The target is a CAP domain-containing protein from Mycobacteriaceae.

Target sequence: MTARYWAYALPALAVAAGSIAGTPAAGADNKRLNDGVVANVYTMQHQAGCTTDIKINPKLRLAAQWHTDDVMNNRALNGDIGSDGSTVADRARNAGYAGEVAETTAINPALAISGIELINQWYYRPDYHAIMSDCANVDIGVWSANSLDRSVVVAVYGKGDGAPPVQSPQRPFGQPGAGAPG

Starting binder: QSPDAVLHEFLRSLAENGEDYDDYDAVYAKFKRRHPGVKISDRFFEMVYIPFVDLGGSEEFFEIFGQ

Backbone model:
Amino acid sequence: MTARYWAYALPALAVAAGSIAGTPAAGADNKRLNDGVVANVYTMQHQAGCTTDIKINPKLRLAAQWHTDDVMNNRALNGDIGSDGSTVADRARNAGYAGEVAETTAINPALAISGIELINQWYYRPDYHAIMSDCANVDIGVWSANSLDRSVVVAVYGKGDGAPPVQSPQRPFGQPGAGAPG
Amino acid sequence: QSPDAVLHEFLRSLAENGEDYDDYDAVYAKFKRRHPGVKISDRFFEMVYIPFVDLGGSEEFFEIFGQ
Repeated sequence: MTARYWAYALPALAVAAGSIAGTPAAGADNKRLNDGVVANVYTMQHQAGCTTDIKINPKLRLAAQWHTDDVMNNRALNGDIGSDGSTVADRARNAGYAGEVAETTAINPALAISGIELINQWYYRPDYHAIMSDCANVDIGVWSANSLDRSVVVAVYGKGDGAPPVQSPQRPFGQPGAGAPG
Repeated sequence: QSPDAVLHEFLRSLAENGEDYDDYDAVYAKFKRRHPGVKISDRFFEMVYIPFVDLGGSEEFFEIFGQ
């Protein structure tokens, strides 16, 4: 048996068609980081005596994705307000989430953000700690993105939603920010 | 002793004794064997296990989540 690398060679990719950021930036590592945020919040809520079972919400994940991509692409941004002037409430509403929301954001000037660094930015910050441990938060969405010198994680927390999915949701005020889902 | 406290003491014993904890199914089976009368949901076990592994069974995990 000759194991030739005939090198698929592929392909031939019709790369031109791929001008939409067609390759997901979020690999298994980003999904693992995002799932770790959900687990951290779940556990902090239980330490606080909450009986909630916080759930991933696709609308909040989309809102988190928009702000993550915005912060990645706009280095002057330092947290809460998007480049389009949007708040987390504006983003969540446009993603179709009807309830009250809050947001935590981590920015690390490196390729990755470790679980320890994320804890240092969120758990030991009193206003973020209060958001993470708030029993009223029943929904969560998390997104993250990386480049060689920047890592961004955004979590959006929601206090309840009854609205149906929005058809073709867009960022508030018309600025593009969506990346591949994680 | 609450089921939460039993789980946290179990995870601490893994770290202190140098036991392997990288395989979720093996660790959960070990927990059930060592604490057969303790009732916790699959979700609760998983949600506590994830940060324990992500923080490498470190003292910081127990300072934050082991209370």

All structures and binding effects here are computed, not measured.

What does p.Leu55Phe/p.Glu60Gln/p.Ile64Gln/p.Phe65Met do to the starting binder? Leu55 rests on target Ile116, which Glu60 grazes. In helix 4, Ile64 meets target Ile119 and Tyr123, and Phe65 covers target Asn40, Thr43, Met44 and Ile119.

Prediction: The variant is expected to hurt badly and is dropped. No reliable pose emerges. Disturbing several hydrophobic contacts may be responsible, but no single edit can be blamed.

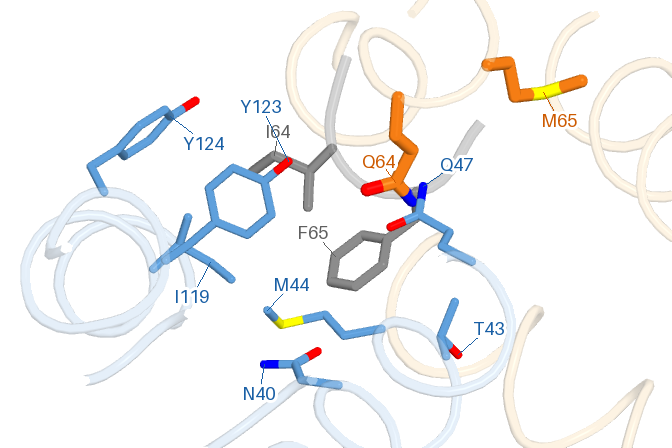
p.Ile64Gln/p.Phe65Met, overlaid on the earlier pose near target Met44, Ile119 and Tyr123, with old side chains gray, new ones orange and target residues blue. These views use one predicted model apiece and draw its polar contacts as dashes; the discussion ignores those that don't recur across predictions.

What about p.Glu60Val alone? This helix 4 glutamate skims target Ile116, Ile119, Asn120 and Tyr124.

Prediction: A large predicted gain makes this the running best. Val60 settles against target Ile116, and binder Asp4 gains a hydrogen bond to target His46. A small nonpolar side chain probably suits this largely hydrophobic patch better than a carboxylate.

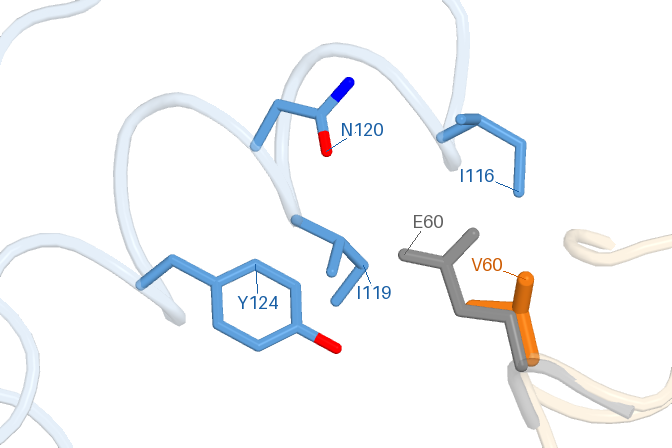
p.Glu60Val beside target Ile116, Ile119, Asn120 and Tyr124.

How does p.Phe44Ser fare? Phe44, in helix 3, lies against target Tyr42 and His46.

Prediction: It is far inferior to the running best by the score, and yields no dependable pose. Serine is presumably too small to replace the phenyl ring against two aromatic neighbours.

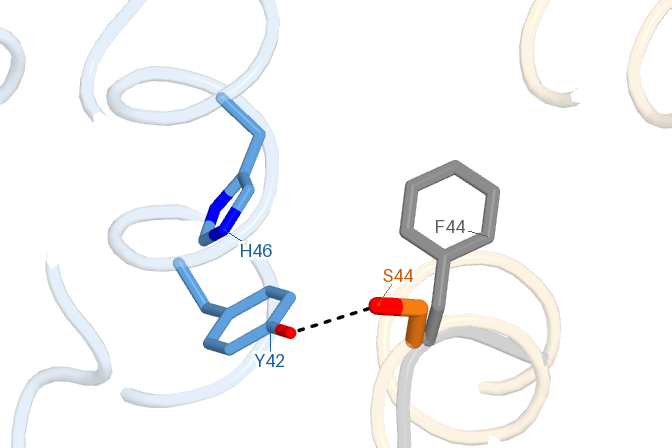
p.Phe44Ser beside target Tyr42 and His46.

And the combination p.His8Arg/p.Phe44Ser/p.Val48His? His8, in helix 1, has no stable contact, Phe44 meets target Tyr42 and His46, and Val48 brushes target Thr43.

Prediction: This is predicted to be severely damaging. In a shifted pose, Arg8 reaches target Gln47 and His48 meets target Tyr42 and Thr43, but Ser44 keeps only Tyr42. Since p.Phe44Ser hurts alone, it may mask any benefit from the other edits.

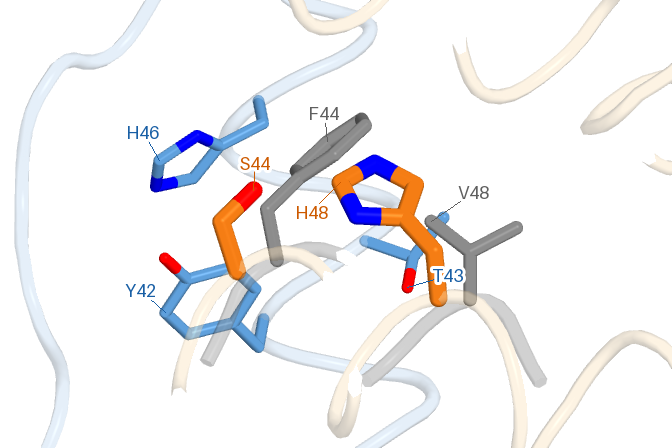
p.Phe44Ser/p.Val48His beside target Tyr42, Thr43 and His46.

What happens with p.Ile64Tyr? Ile64 leans on target Ile119 and Tyr123, while its backbone hydrogen-bonds to target Gln47.

Prediction: The result is a large predicted loss, with no trustworthy placement of the binder. The long, rigid phenol may not fit where isoleucine does.

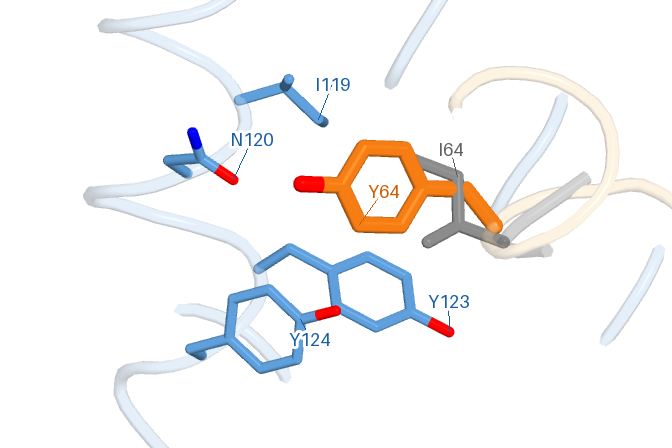
p.Ile64Tyr near target Ile119, Tyr123 and Tyr124.

What follows from p.Glu9Ser/p.Asp22Ser/p.Tyr24Ile/p.Met47Val? Glu9 has no lasting contact, Asp22 grazes target Trp6, and Tyr24 rests on it. Met47, in helix 3, spans target Ala39 and Tyr42, with a backbone hydrogen bond to target Thr43.

Prediction: The variant is expected to hurt greatly, and its pose is uncertain. Valine lacks methionine's reach and is less comfortable in a helix, though that edit is not isolated.

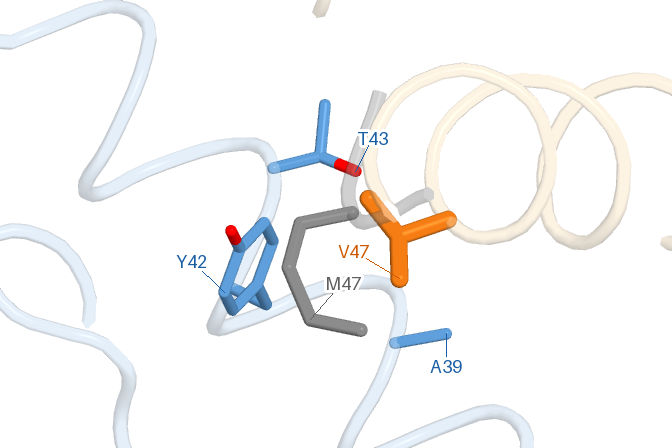
p.Met47Val near target Ala39, Tyr42 and Thr43.

How does p.Tyr24Ile/p.Phe44Met/p.Pro51Arg compare? Tyr24 touches target Trp6, Phe44 target Tyr42 and His46, and Pro51, in helix 3, target Ala39.

Prediction: By the score, it is far inferior. Met44 keeps both partners, and Arg51 adds target Asn40 and a hydrogen bond to target Thr43. However, Ile24 leaves Trp6, and the hydrogen bonds from binder Asp4 and Met47 disappear. These contacts do not clearly explain so large a drop.

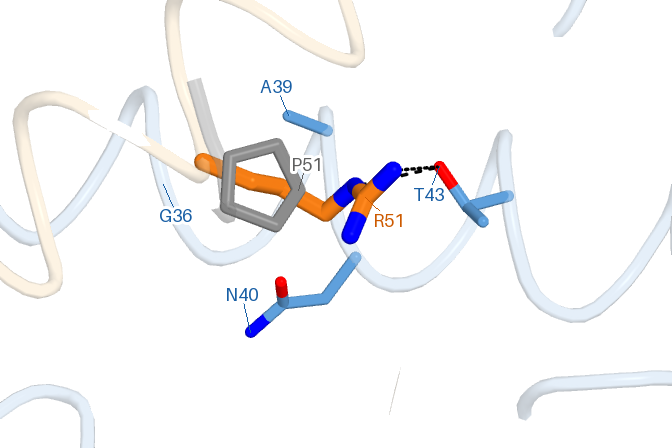
p.Pro51Arg beside target Ala39, Asn40 and Thr43.

What is the effect of p.Asp25Val/p.Asp42Val/p.Arg43Val? Neither aspartate steadily touches the target. Arg43, in helix 3, lies on target Tyr42, forms a salt bridge with target Asp53 and hydrogen-bonds to the backbone of target Ile54.

Prediction: A heavy loss is predicted. The binder docks differently, with Val25 on target Tyr42, Val42 on target Asn40 and Tyr123, and Val43 just reaching target Ile119. Removing a charged anchor while adding greasy surface plausibly encourages the move.

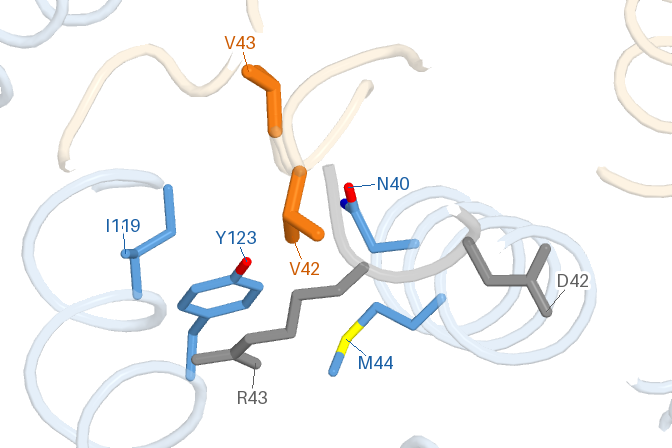
p.Asp42Val/p.Arg43Val near target Asn40, Ile119 and Tyr123, with the old binder overlaid on the new pose.

What does p.Glu46Asp change? Glu46, in helix 3, makes only glancing contact with target Tyr5.

Prediction: The edit is predicted to be strongly damaging. Asp46 has no steady partner, binder Arg43 leaves target Tyr42, and binder Val60 leaves target Ile116. The position's own contacts explain little, but aspartate's lower helix propensity may unsettle this central helix.

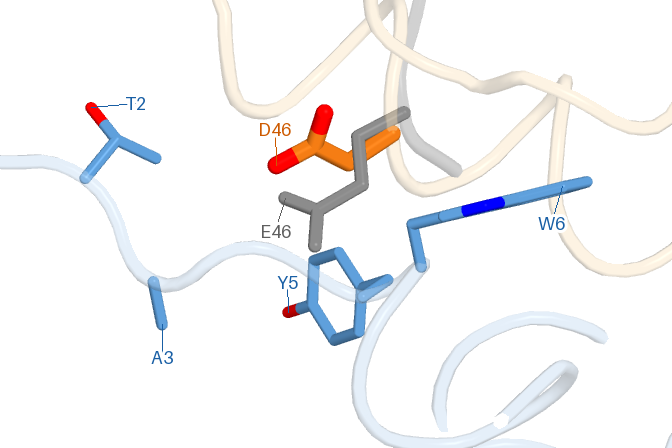
p.Glu46Asp near target Tyr5 and Trp6.

How does the binder respond to p.Phe65Ile? Phe65 covers target Asn40, Thr43, Met44 and Ile119.

Prediction: Expect it to hurt considerably. Ile65 only brushes target Thr43 and Gln47, the pose shifts, and binder Ile64 loses its backbone hydrogen bond to Gln47. This surface seems to call for a broad ring, beyond simple hydrophobicity.

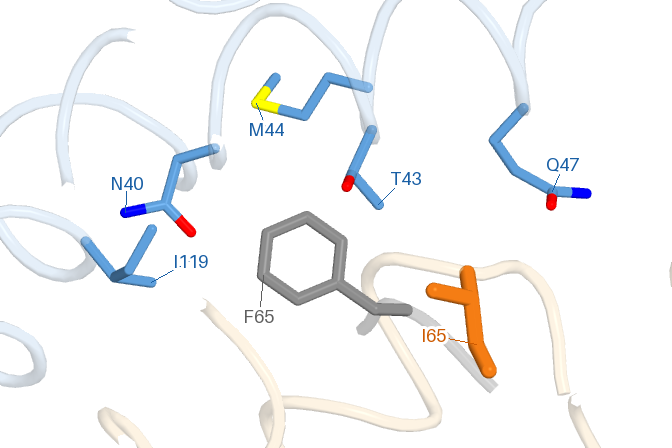
p.Phe65Ile near target Asn40, Thr43, Met44 and Ile119.

What comes of p.Asp22Ser/p.Val48His/p.Pro51Ser/p.Glu63Arg? Asp22 grazes target Trp6, Val48 grazes target Thr43, Pro51 sits on target Ala39, and Glu63 has no regular partner.

Prediction: The variant is superior by the score and becomes the running best. His48 lies against target Tyr42 and Thr43, and binder Ser51 and Asp54 both hydrogen-bond to target Asn40. Arg63 skims target Tyr124, while Ser22 makes no steady contact. Fuller packing and polar pairing along helix 3 may outweigh losses such as binder Phe44's contact with Tyr42, though credit remains shared.

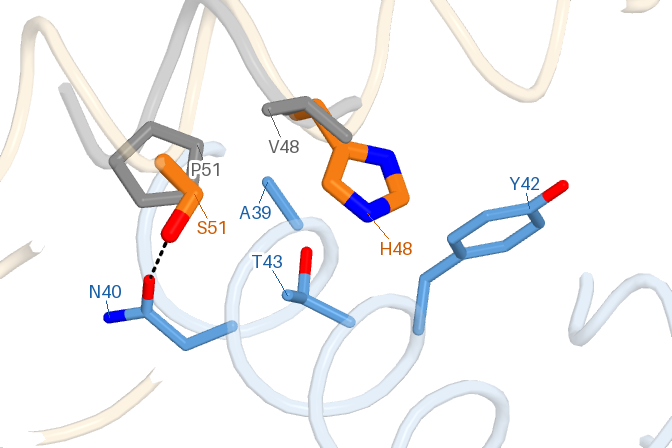
p.Val48His/p.Pro51Ser beside target Asn40, Tyr42 and Thr43.

What about p.Arg43Gln/p.Phe44Leu/p.Ile50Val/p.Ile64Val? Arg43 binds target Tyr42, Asp53 and Ile54 in the model. Phe44 meets target His46, Ile50 target Ala39, and Ile64 target Ile119 and Tyr123.

Prediction: This is a predicted loss. Gln43 stays near Tyr42 and Asp53 but lacks the salt bridge and the hydrogen bond to Ile54. Leu44 makes only light contact, Val50 keeps Ala39, and Val64 loses Ile119. Smaller side chains and the missing charge probably loosen the fit together.

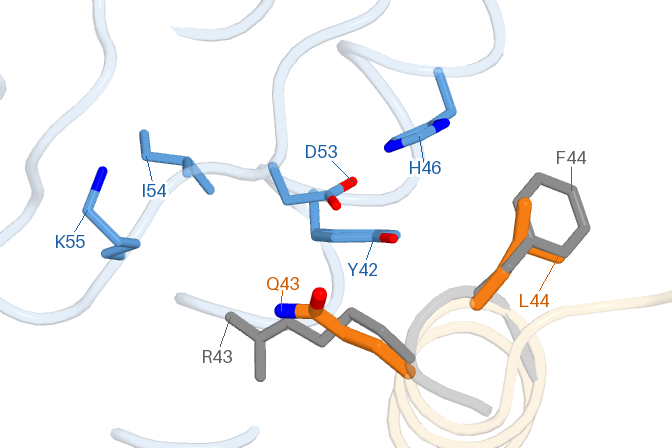
p.Arg43Gln/p.Phe44Leu near target Tyr42, His46 and Asp53.

Where does p.Arg43Gln/p.Met47Glu/p.Ile50Asn lead? Arg43 pairs with target Asp53, Met47 and Ile50 share target Ala39, and Met47 also touches target Tyr42.

Prediction: It is predicted to be highly damaging. Gln43 merely grazes target Ile56, and Glu47 lands beside the like-charged target Asp35. Asn50 hydrogen-bonds to Asp35, apparently too little to offset repulsion, lost nonpolar packing and the missing salt bridge.

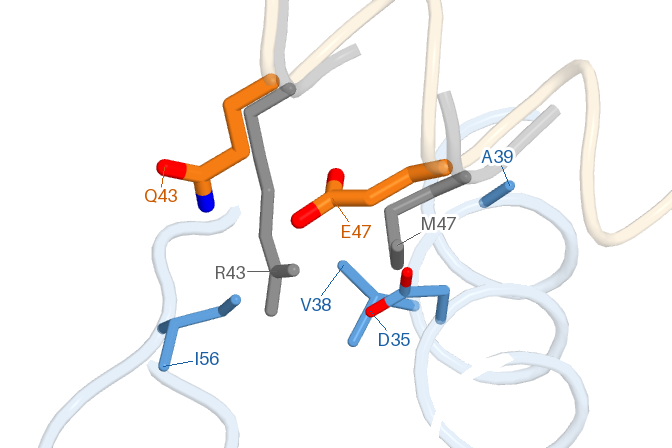
p.Arg43Gln/p.Met47Glu near target Asp35, Val38 and Ile56, with the old binder overlaid on the new pose.

How does p.Tyr24Phe/p.Arg43Val/p.Glu46Met/p.Leu55Arg perform? Tyr24 and Glu46 now lack steady contacts, Arg43 holds target Asp53, and Leu55 nestles against target Gly115, Ile116 and Ile119.

Prediction: The score marks it as far inferior, and no convincing pose is found. Likely contributors are the removed salt bridge and a charge placed against the target's isoleucines.

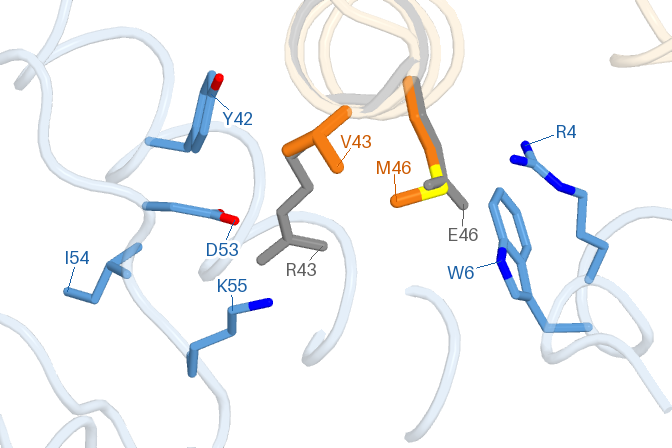
p.Arg43Val/p.Glu46Met, overlaid on the earlier pose near target Trp6, Tyr42 and Asp53.

What results from p.Arg43Asn/p.Phe44Met/p.Ile64Leu? Arg43 engages target Tyr42, Asp53 and Ile54, Phe44 touches target His46, and Ile64 meets target Ile119 and Tyr123.

Prediction: The variant is expected to hurt. Asn43 retains only a hydrogen bond to Asp53, and Met44 trades His46 for Tyr42. Leu64 keeps its neighbours and adds target Tyr124, so the weakened contacts at binder position 43 seem the likelier cause.

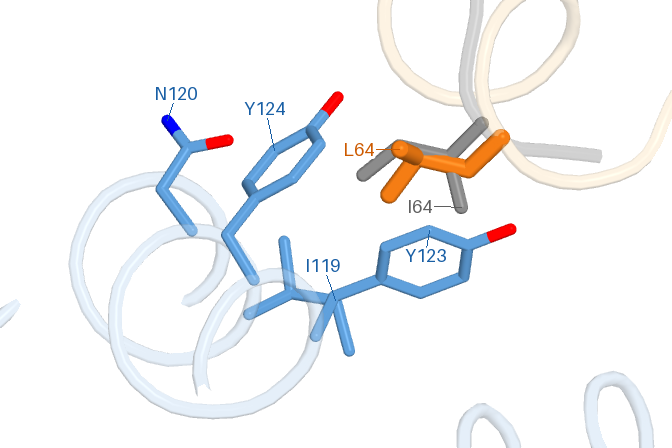
p.Ile64Leu beside target Ile119, Tyr123 and Tyr124.

What does p.His8Arg/p.Glu9Ser/p.Gly56Val do? His8 and Glu9 in helix 1, and Gly56 in a loop, all lack stable target contacts.

Prediction: It is predicted to be advantageous and becomes the running best. Arg8 reaches target Gln47, while Ser9 and Val56 remain without steady partners. The pose shifts, bringing binder Asp4 and His48 onto target His46 and binder Phe44 back onto target Tyr42, as binder Leu55 leaves target Gly115 and Ile116. Arginine's reach may help, but the three edits cannot be separated.

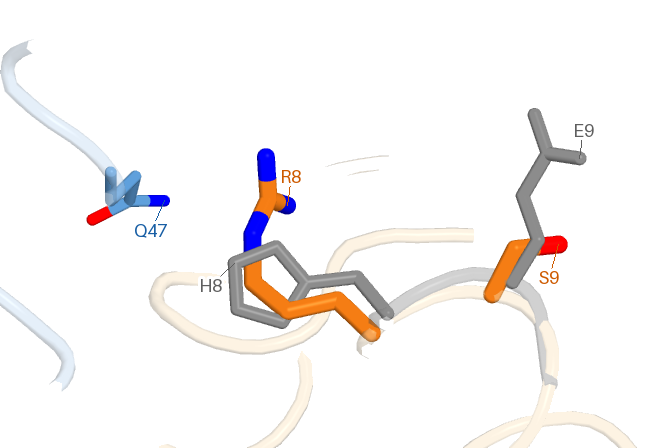
p.His8Arg/p.Glu9Ser near target Gln47, with the old binder overlaid on the new pose.

That variant is the overall best, far superior to the start by the score, with a confidently predicted interface. It carries p.His8Arg/p.Glu9Ser/p.Asp22Ser/p.Val48His/p.Pro51Ser/p.Gly56Val/p.Glu60Val/p.Glu63Arg.

Final binder: QSPDAVLRSFLRSLAENGEDYSDYDAVYAKFKRRHPGVKISDRFFEMHYISFVDLVGSEVFFRIFGQ

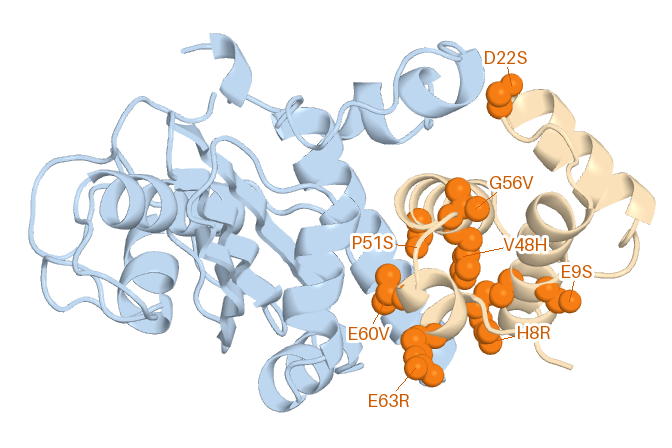
The final complex, with the target pale blue, the binder pale orange and side chains that differ from the start as orange spheres.

What does this target want from a binder? Along binder helix 3, the predictions favor arginine at 43 for target Asp53 and Ile54, an aromatic ring at 44 for target Tyr42 and His46, and nonpolar residues at 47 and 50 over target Ala39. Toward the binder's C-terminus, they favor leucine at 55, valine at 60 and an aliphatic residue at 64 for the patch around target Ile119 and Tyr123, with phenylalanine at 65 by target Thr43. Binder His48 beside target Tyr42, Ser51 hydrogen-bonding to target Asn40, and Arg8 reaching target Gln47 also look useful, though they are supported only in combination.

The predictions argue against serine at binder position 44, aspartate at 46, a return to glutamate at 60, tyrosine at 64 and isoleucine at 65. Evidence from combined edits also cautions against removing the charge at 43 or placing charges at 47 and 55.